# Mutating a minibinder against a UspA-like protein

The target was the universal stress protein UspA-like protein from an unclassified Clostridium.

Target sequence: MKKTKVLVPLDVSEMSMYPINWIKKHFDKNDIEITLMNVSERIVADDSGDFQKRSKIVLKEVSAKLEGYTVEKFLAVGYTPDEILKKAEEGNYDMIIMAKSSKTKLLRIIGSVTNKVLKDAKIPVVILPQ

Starting binder sequence: MKLLSEAEGAKLYLDEDKNQLIFDSEDAVFVVNVKTPENFKSFEEAVKKFLKKSERLKKIADVFEKAFKKFIKELKKEKQ

Predicted starting complex, target first:
């Protein structure tokens, strides 16, 4: 039957492998299609002329941990909640999987990006505790 | 907040202020907006897949499904 299509926004500055480990625990590789997404809120030129080099490296590293899964890497520039919601709409995803911010240890304190996604998302959102 | 069902530490509840249906299992929290009922099937499927793979929670899949279906039936009745 149809594979479950999931969007996984990743924060390269606070990256956690927990979403990847959770996916591998709960989904067989033949049952899921994964988009790993990072949003850059600033366009920063570097000496190589590739201002998203850090994000590309992290997405490649995380994708490598999902060997055998169907994985797309997606880079966006803009306001993080808006870009997540836009991609979720355009891609016909079944759910968004987000990790709780690593900077807070309280489940009641959800980061501002997650709060805004939860408010406006038109598909289920899965929040993973860390 | 209105608790709809609870079993084995997992809760299904409605946050009326935020219009969110929430399944909270300690291992993952699934949220869907009740104003977008076209997404309820995806929510149900996501939770059922999670429960099937959980050693602790697989036994509550029928309890979840019954509670979720009851909520959907009641929500449709209120729209009449």
């Amino acid at each position: 039957m149809k594979k479950t299509k999931v969007l996984v926004p990743l924060d390269v500055s606070e990256m956690s492998m927990y979403p990847i480990n959770w996916i591998k625990k709960h989904f067989d590789k033949n049952d899921i299609e994964i988009t790993l997404m990072n949003v850059s809120e600033r366009i920063v030129a570097d000496d190589s002329g590739d201002f998203q080099k850090r994000s590309k490296i992290v997405l490649k590293e995380v994708s490598a941990k999902l060997e055998g899964y169907t994985v797309e890497k997606f880079l966006a520039v803009g306001y993080t909640p808006d870009e997540i919601l836009k991609k979720a709409e355009e891609g016909n995803y079944d759910m968004i999987i987000m990790a709780k911010s690593s900077k807070t240890k309280l489940l009641r304190i959800i980061g501002s990006v997650t709060n805004k996604v939860l408010k406006d998302a038109k598909i289920p959102v899965v929040i993973l505790p860390q | 907040m209105k608790l709809l069902s609870e079993a084995e530490g997992a809760k299904l509840y409605l946050d009326e202020d935020k219009n969110q249906l929430i399944f909270d299992s300690e291992d993952a929290v699934f949220v869907v907006n009740v104003k977008t009922p076209e997404n309820f099937k995806s929510f149900e499927e996501a939770v059922k897949k999670f429960l099937k793979k959980s050693e602790r929670l697989k036994k509550i899949a029928d309890v979840f499904e019954k509670a979720f279906k009851k909520f959907i039936k009641e929500l449709k009745k209120e729209k009449q």

All structures and binding outcomes here were predicted by computation, and none was measured in an assay.

## Asn33 to Thr and Phe50 to Asp

Mutating binder Asn33 to Thr and Phe50 to Asp greatly reduced predicted binding. Phe50, on the binder's first helix, had rested against target Trp22 and His26, while Asn33 only grazed the target. The variant could not be placed reliably, plausibly because a charged carboxylate suits that aromatic surface poorly. The starting design remained the parent sequence.

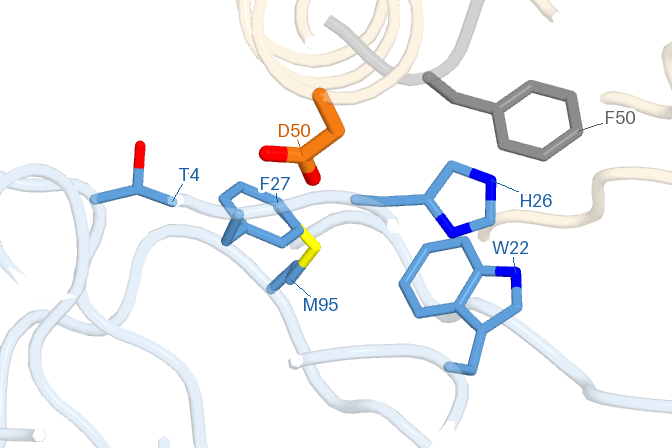
Phe50 to Asp, overlaid on the earlier pose, with the old side chain gray, the new one orange, and target residues including Trp22 and His26 blue. The close-ups each come from a single predicted structure, whose polar contacts are dashed; the description keeps to bonds found in a majority of the models.

## Asp27 to Asn and Lys53 to Arg

With Asp27 to Asn and Lys53 to Arg, the binder ranked lower. Loop residue 27 brushed the target in either form. On the helix, Arg53 still lay against target His26 but lacked lysine's salt bridge to target Asp28. Preserving a charge need not preserve its pairing geometry.

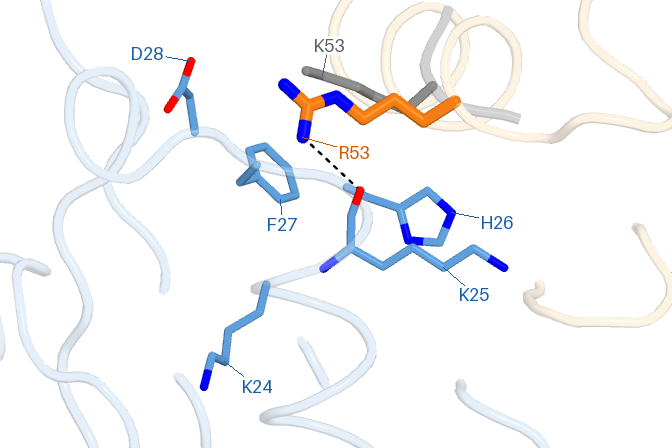
Lys53 to Arg, with target His26 and Asp28.

## Asn39 to Leu and Glu45 to Lys

The helix mutations Asn39 to Leu and Glu45 to Lys were predicted to weaken binding sharply, leaving no dependable pose. Leucine cannot reproduce Asn39's hydrogen bond to the backbone of target Lys122. Glu45 had no stable target contact, but its charge reversal may also have mattered.

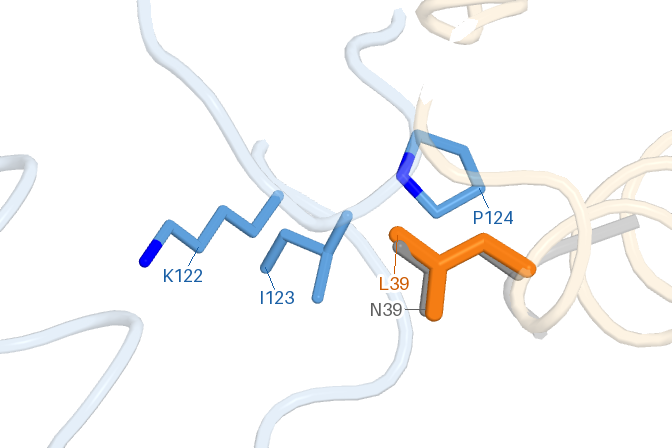
Asn39 to Leu, with target Lys122, Ile123 and Pro124.

## Glu16 to Lys and Ser42 to Gln

Predicted binding improved with Glu16 to Lys and Ser42 to Gln. Binder loop residue 16 made no lasting target contact, and on the helix Gln42 met target Pro124 as serine had.

The new contacts arose elsewhere: binder Gln20 and Asn33 hydrogen-bonded to the backbone of target Leu118, and binder Asp27 formed a salt bridge with target Lys25. The binder may have settled more favorably, though neither mutation could be credited alone. This variant became the parent sequence.

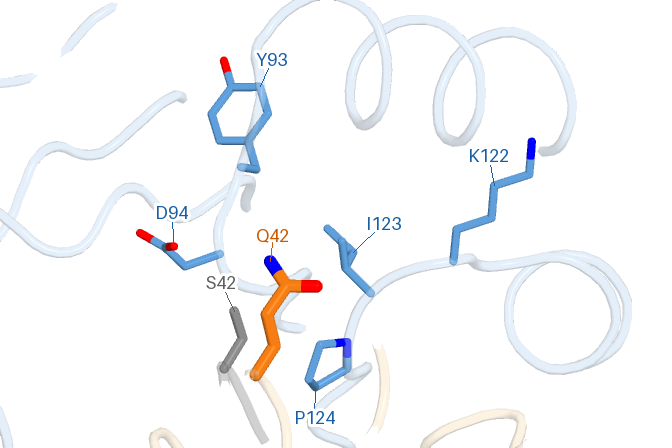
Ser42 to Gln, with target Tyr93, Lys122 and Pro124.

## Asp27 to Trp and Val29 to Phe

The variant carrying Asp27 to Trp and Val29 to Phe ranked far below the new parent sequence. Tryptophan removed the charge that paired with target Lys25. Val29, on the binder's fourth strand, had bonded backbone to backbone with target Ile127, and a bulky ring might disturb that pairing. No trustworthy complex emerged to check this.

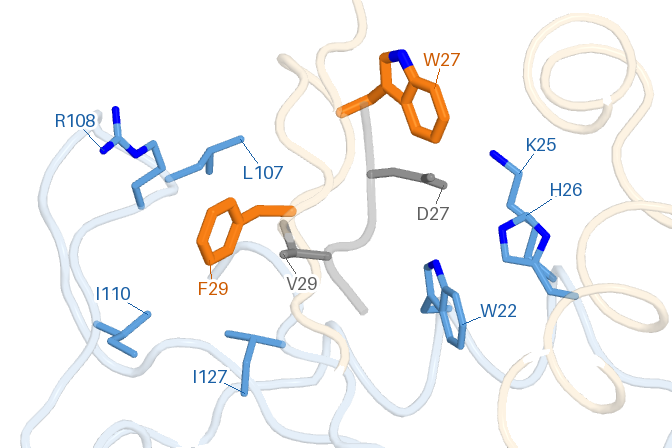
Val29 to Phe and Asp27 to Trp, with target Trp22, Lys25 and Ile127.

## Ala28 to Trp and Phe43 to Leu

Changing Ala28 to Trp and Phe43 to Leu strongly reduced predicted binding and left the binder's placement uncertain. On the fourth strand, Ala28 had fitted against target Trp22, where an indole may lack room. Leucine also replaced the helix ring that had leaned on target Pro124.

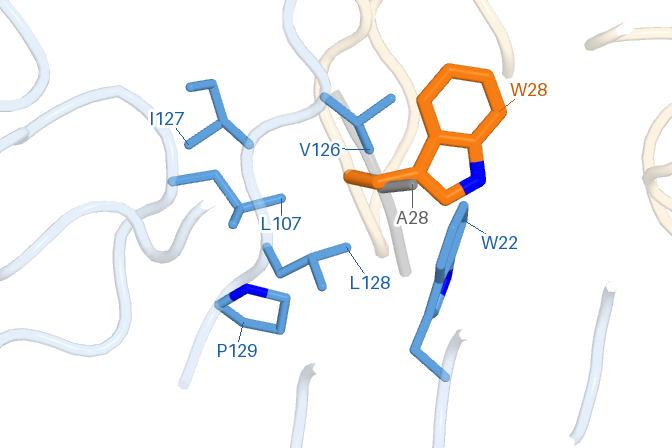
Ala28 to Trp, with target Trp22, Val126 and Leu128.

## Ala28 to Leu and Phe50 to Tyr

Ala28 to Leu with Phe50 to Tyr ranked far lower, with no reliable bound structure. Both original binder residues had touched target Trp22. Leucine adds bulk and tyrosine adds a hydroxyl that is costly to bury, so either could have upset a closely fitted patch.

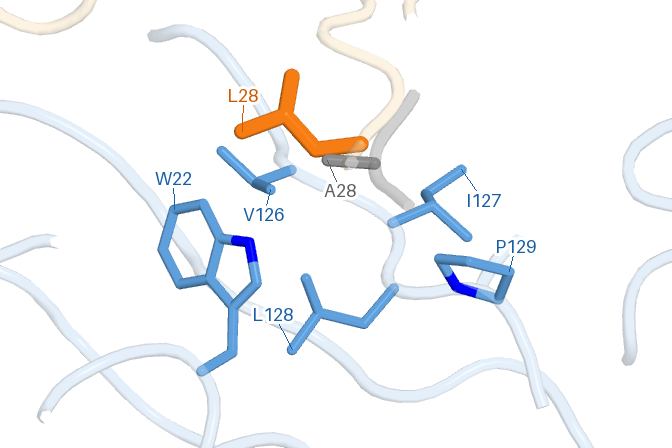
Ala28 to Leu, with target Trp22, Val126 and Leu128.

## Gln20 to Pro and Val32 to Thr

Predicted binding fell steeply after Gln20 to Pro and Val32 to Thr, and the pose was unresolved. Gln20, on the binder's third strand, had hydrogen-bonded to the backbone of target Leu118. Proline cannot donate that bond and tends to distort strands. Threonine kept valine's branched shape but added polarity where Val32 had contacted target Pro124.

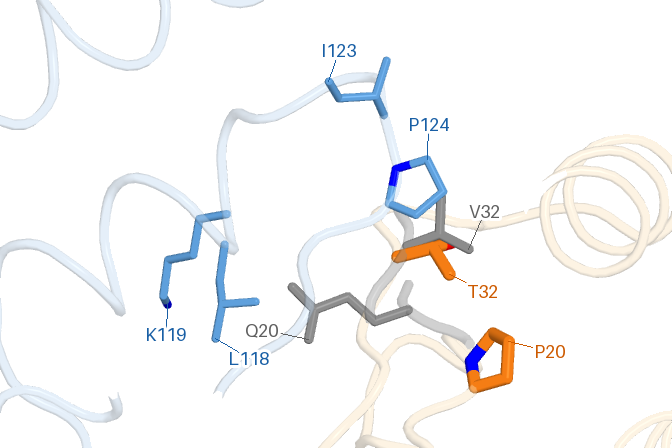
Val32 to Thr and Gln20 to Pro, with target Leu118 and Pro124.

## Gln42 to His and Lys49 to Gln

Together, Gln42 to His and Lys49 to Gln were predicted to weaken binding. His42 maintained the helix's contact with target Pro124, but Gln49 only skimmed target Thr4 and Phe27, losing lysine's hydrogen bond to Thr4. Binder Asp27 also lost its salt bridge, and binder Asn33 its bonds to target Leu118 and Ala121, suggesting a loosening beyond the mutated sites.

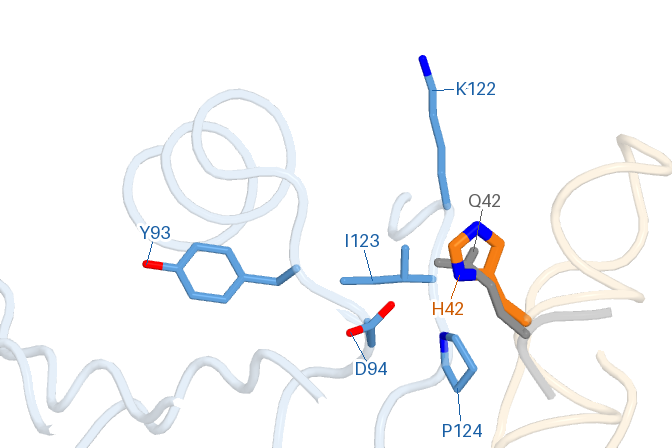
Gln42 to His, with target Tyr93, Lys122 and Pro124.

## Val31 to Met and Phe43 to Trp

The binder ranked much lower with Val31 to Met and Phe43 to Trp, and could not be positioned with confidence. Val31 had nestled against target Leu118 while its backbone paired with target Val125. Flexible methionine may support that strand less well, and tryptophan may be too large beside target Pro124.

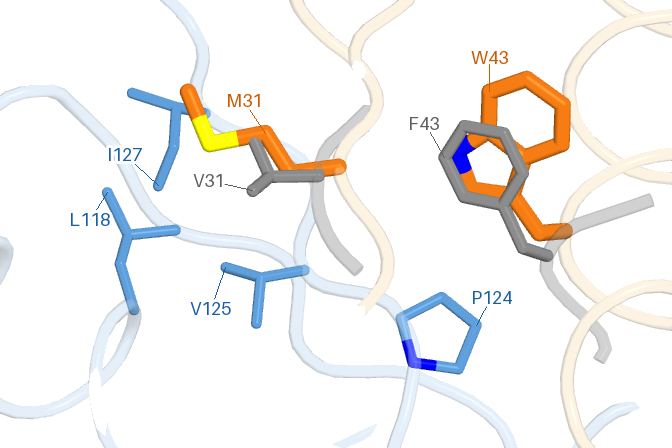
Val31 to Met and Phe43 to Trp, with target Leu118, Pro124 and Val125.

## Val31 to Tyr and Gln42 to Trp

Introducing Val31 to Tyr and Gln42 to Trp greatly reduced predicted binding. Large rings replaced the binder side chains that had met target Leu118 and Pro124, respectively. Crowding is a reasonable inference, although there was no credible pose to show it.

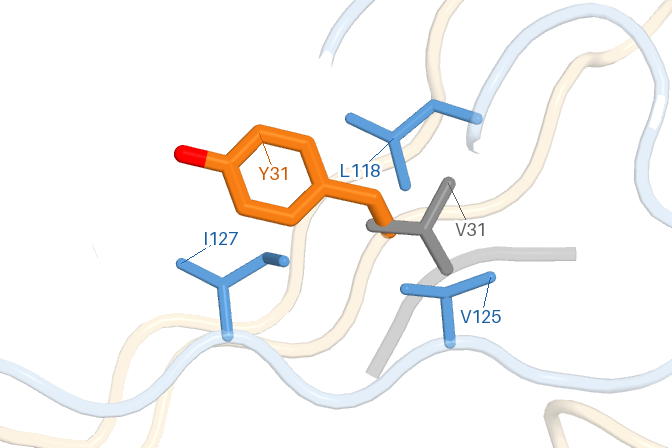
Val31 to Tyr, with target Leu118, Val125 and Ile127.

## Ala28 to Lys and Asn39 to Asp

A variant with Ala28 to Lys and Asn39 to Asp ranked far lower and yielded no convincing complex. Like tryptophan and leucine before it, lysine may have been too large for the space beside target Trp22. Aspartate, meanwhile, lacks the amide that lets asparagine donate a hydrogen bond to a backbone such as that of target Lys122.

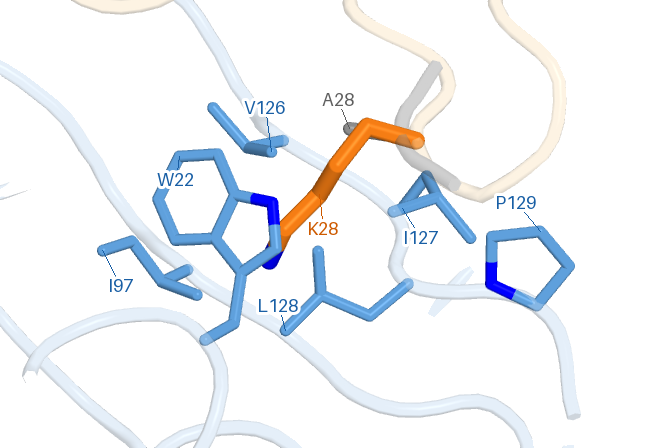
Ala28 to Lys, overlaid on the earlier pose, with target Trp22, Val126 and Leu128.

## Asn39 to Gln and Phe50 to Gln

Asn39 to Gln and Phe50 to Gln were predicted to weaken binding severely. Gln39 lost the bond to target Lys122, and Gln50 only brushed target His26 and Phe27, giving up the aromatic packing on Trp22. The binder shifted, losing its Gln42 packing on target Pro124 and its Lys49 bond to target Thr4. A new hydrogen bond from binder Asp27 to target His26 evidently did not compensate.

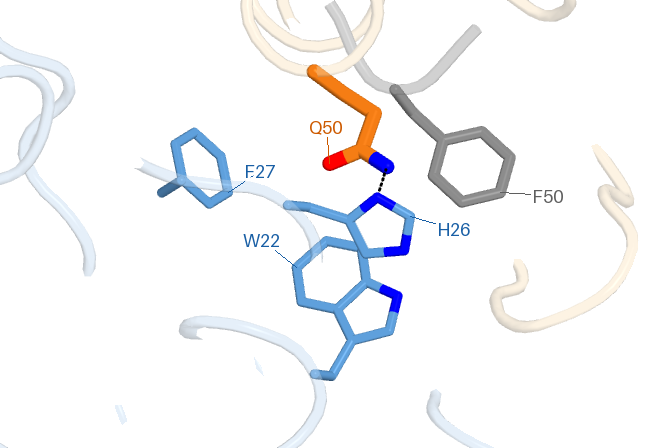
Phe50 to Gln, with target Trp22, His26 and Phe27.

## Gln20 to Glu and Asn33 to Phe

Predicted binding dropped sharply with Gln20 to Glu and Asn33 to Phe, and no pose was dependable. Both binder amides had hydrogen-bonded to the target backbone, Gln20 at Leu118 and Asn33 at Leu118, Lys119 and Ala121. Exposed carbonyls near a helix end welcome donors, which neither new side chain offers.

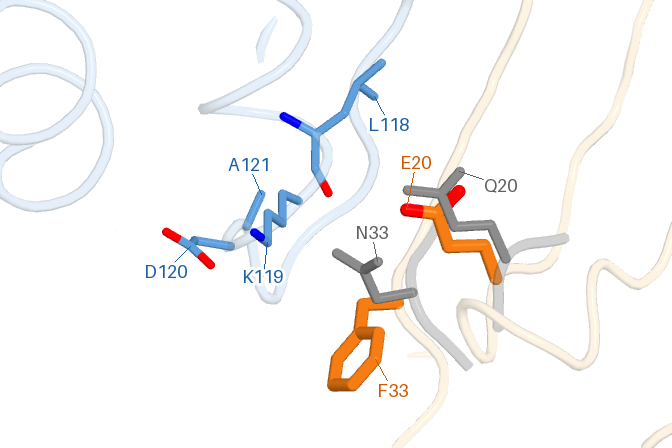
Asn33 to Phe and Gln20 to Glu, with target Leu118, Lys119 and Ala121.

## Phe30 to Ile and Asn39 to Asp

Combining Phe30 to Ile with Asn39 to Asp reduced predicted binding. On the fourth strand, Ile30 retained contact with target Val126 but lost the ring's packing against Trp22. Asp39 made no steady contact, and binder Asn33 lost its bond to target Lys119. Because a pose survived with Asp39 here, Lys28 seemed the likelier reason that the earlier Asp39 variant had none.

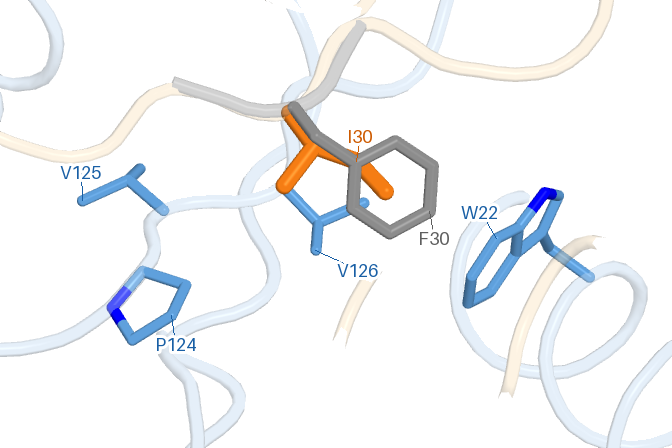
Phe30 to Ile, with target Trp22 and Val126.

## Val29 to Phe and Asn33 to Gln

With Val29 to Phe and Asn33 to Gln, the variant ranked far lower. As before, a binder carrying Phe29 could not be placed reliably, perhaps because pairing with target Ile127 was disturbed. Glutamine preserved the amide at binder position 33, but its extra length may have misaligned the bonds to the target backbone.

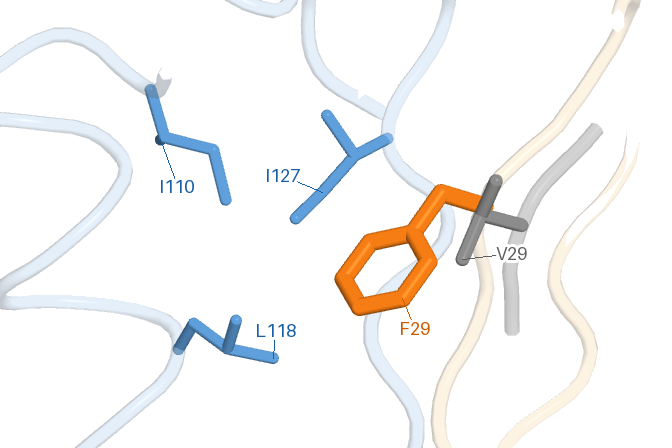
Val29 to Phe, with target Ile110, Leu118 and Ile127.

## Glu8 to Gly and Asn39 to Gln

The pair Glu8 to Gly and Asn39 to Gln was predicted to strengthen binding, and the variant became the parent sequence. The contacts did not explain the gain. Binder loop residue 8 had no steady target contact in either form, Gln39 traded a hydrogen bond for a light touch on target Ala121 and Lys122, and binder Phe43 eased off target Pro124.

The result did suggest that Asn39's hydrogen bond was dispensable, and that losing Phe50 had been the main problem in the earlier Gln39 variant.

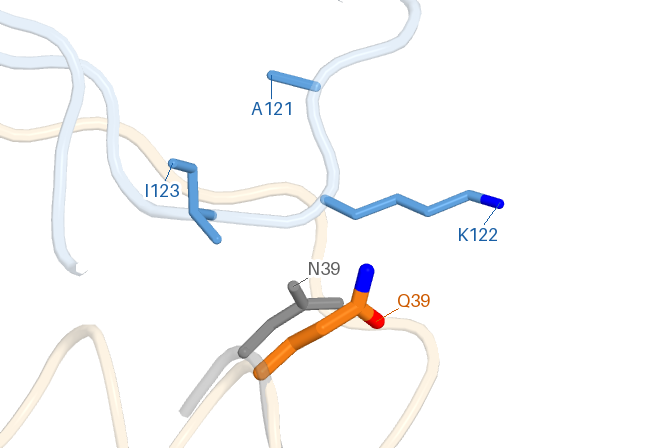
Asn39 to Gln, with target Ala121, Lys122 and Ile123.

## Phe43 to Ala and Lys49 to Gln

Against the updated parent sequence, Phe43 to Ala with Lys49 to Gln ranked much lower. Gln49 lost the bond to target Thr4, and binder Lys53 lost its salt bridge to target Asp28. New contacts from binder Asp27 to target His26 and binder Ala46 to target Pro124 were apparently insufficient. Phe43 had only grazed the target, but its ring may have supported the binder's own fold.

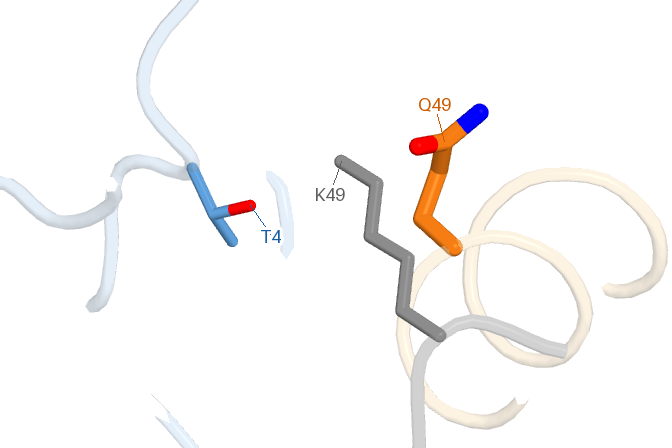
Lys49 to Gln, with target Thr4.

## Lys49 to Gln and Phe50 to Ile

Predicted binding was greatly reduced by Lys49 to Gln and Phe50 to Ile. The hydrogen bond to target Thr4 disappeared again. Yet Ile50 still lay against target Trp22 and His26, and binder Asp27 and Phe43 gained contacts with target His26 and Pro124, respectively. The contacts thus explained the size of the drop poorly, though isoleucine may fit aromatic neighbors less well than a flat ring.

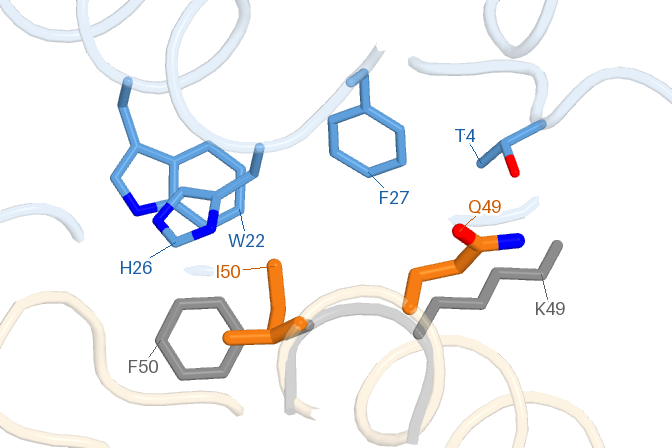
Phe50 to Ile and Lys49 to Gln, with target Thr4, Trp22 and His26.

## The final design

The best design carried Glu8 to Gly, Glu16 to Lys, Asn39 to Gln and Ser42 to Gln. It ranked far higher than the start, and its interface was predicted with confidence.

Final binder sequence: MKLLSEAGGAKLYLDKDKNQLIFDSEDAVFVVNVKTPEQFKQFEEAVKKFLKKSERLKKIADVFEKAFKKFIKELKKEKQ

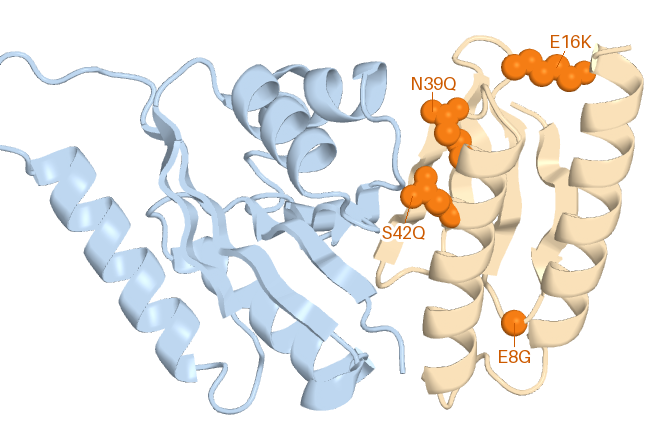
The final complex, with the target pale blue, the binder pale orange, and side chains that differ from the start as orange spheres.

## What this target wants from a binder

The predictions favored a binder strand whose backbone pairs with target Ile127 and Val125 through compact Val29 and Val31. Hydrophobic side chains surrounded that pairing: the binder's small Ala28 and aromatic Phe30 and Phe50 at target Trp22, its Val31 at target Leu118, and its Val32 at target Pro124, which binder Gln42 also touched.

The favored polar groups were the amides of binder Gln20 and Asn33 for the target backbone around Leu118, binder Lys49 for target Thr4, and binder Lys53 for target Asp28.

The predictions disfavored extra bulk at binder positions 28, 29 and 31, replacement of phenylalanine at 30, 43 or 50, and changes to those amides and lysines. Since mutations always came in pairs, each of these preferences remains an inference.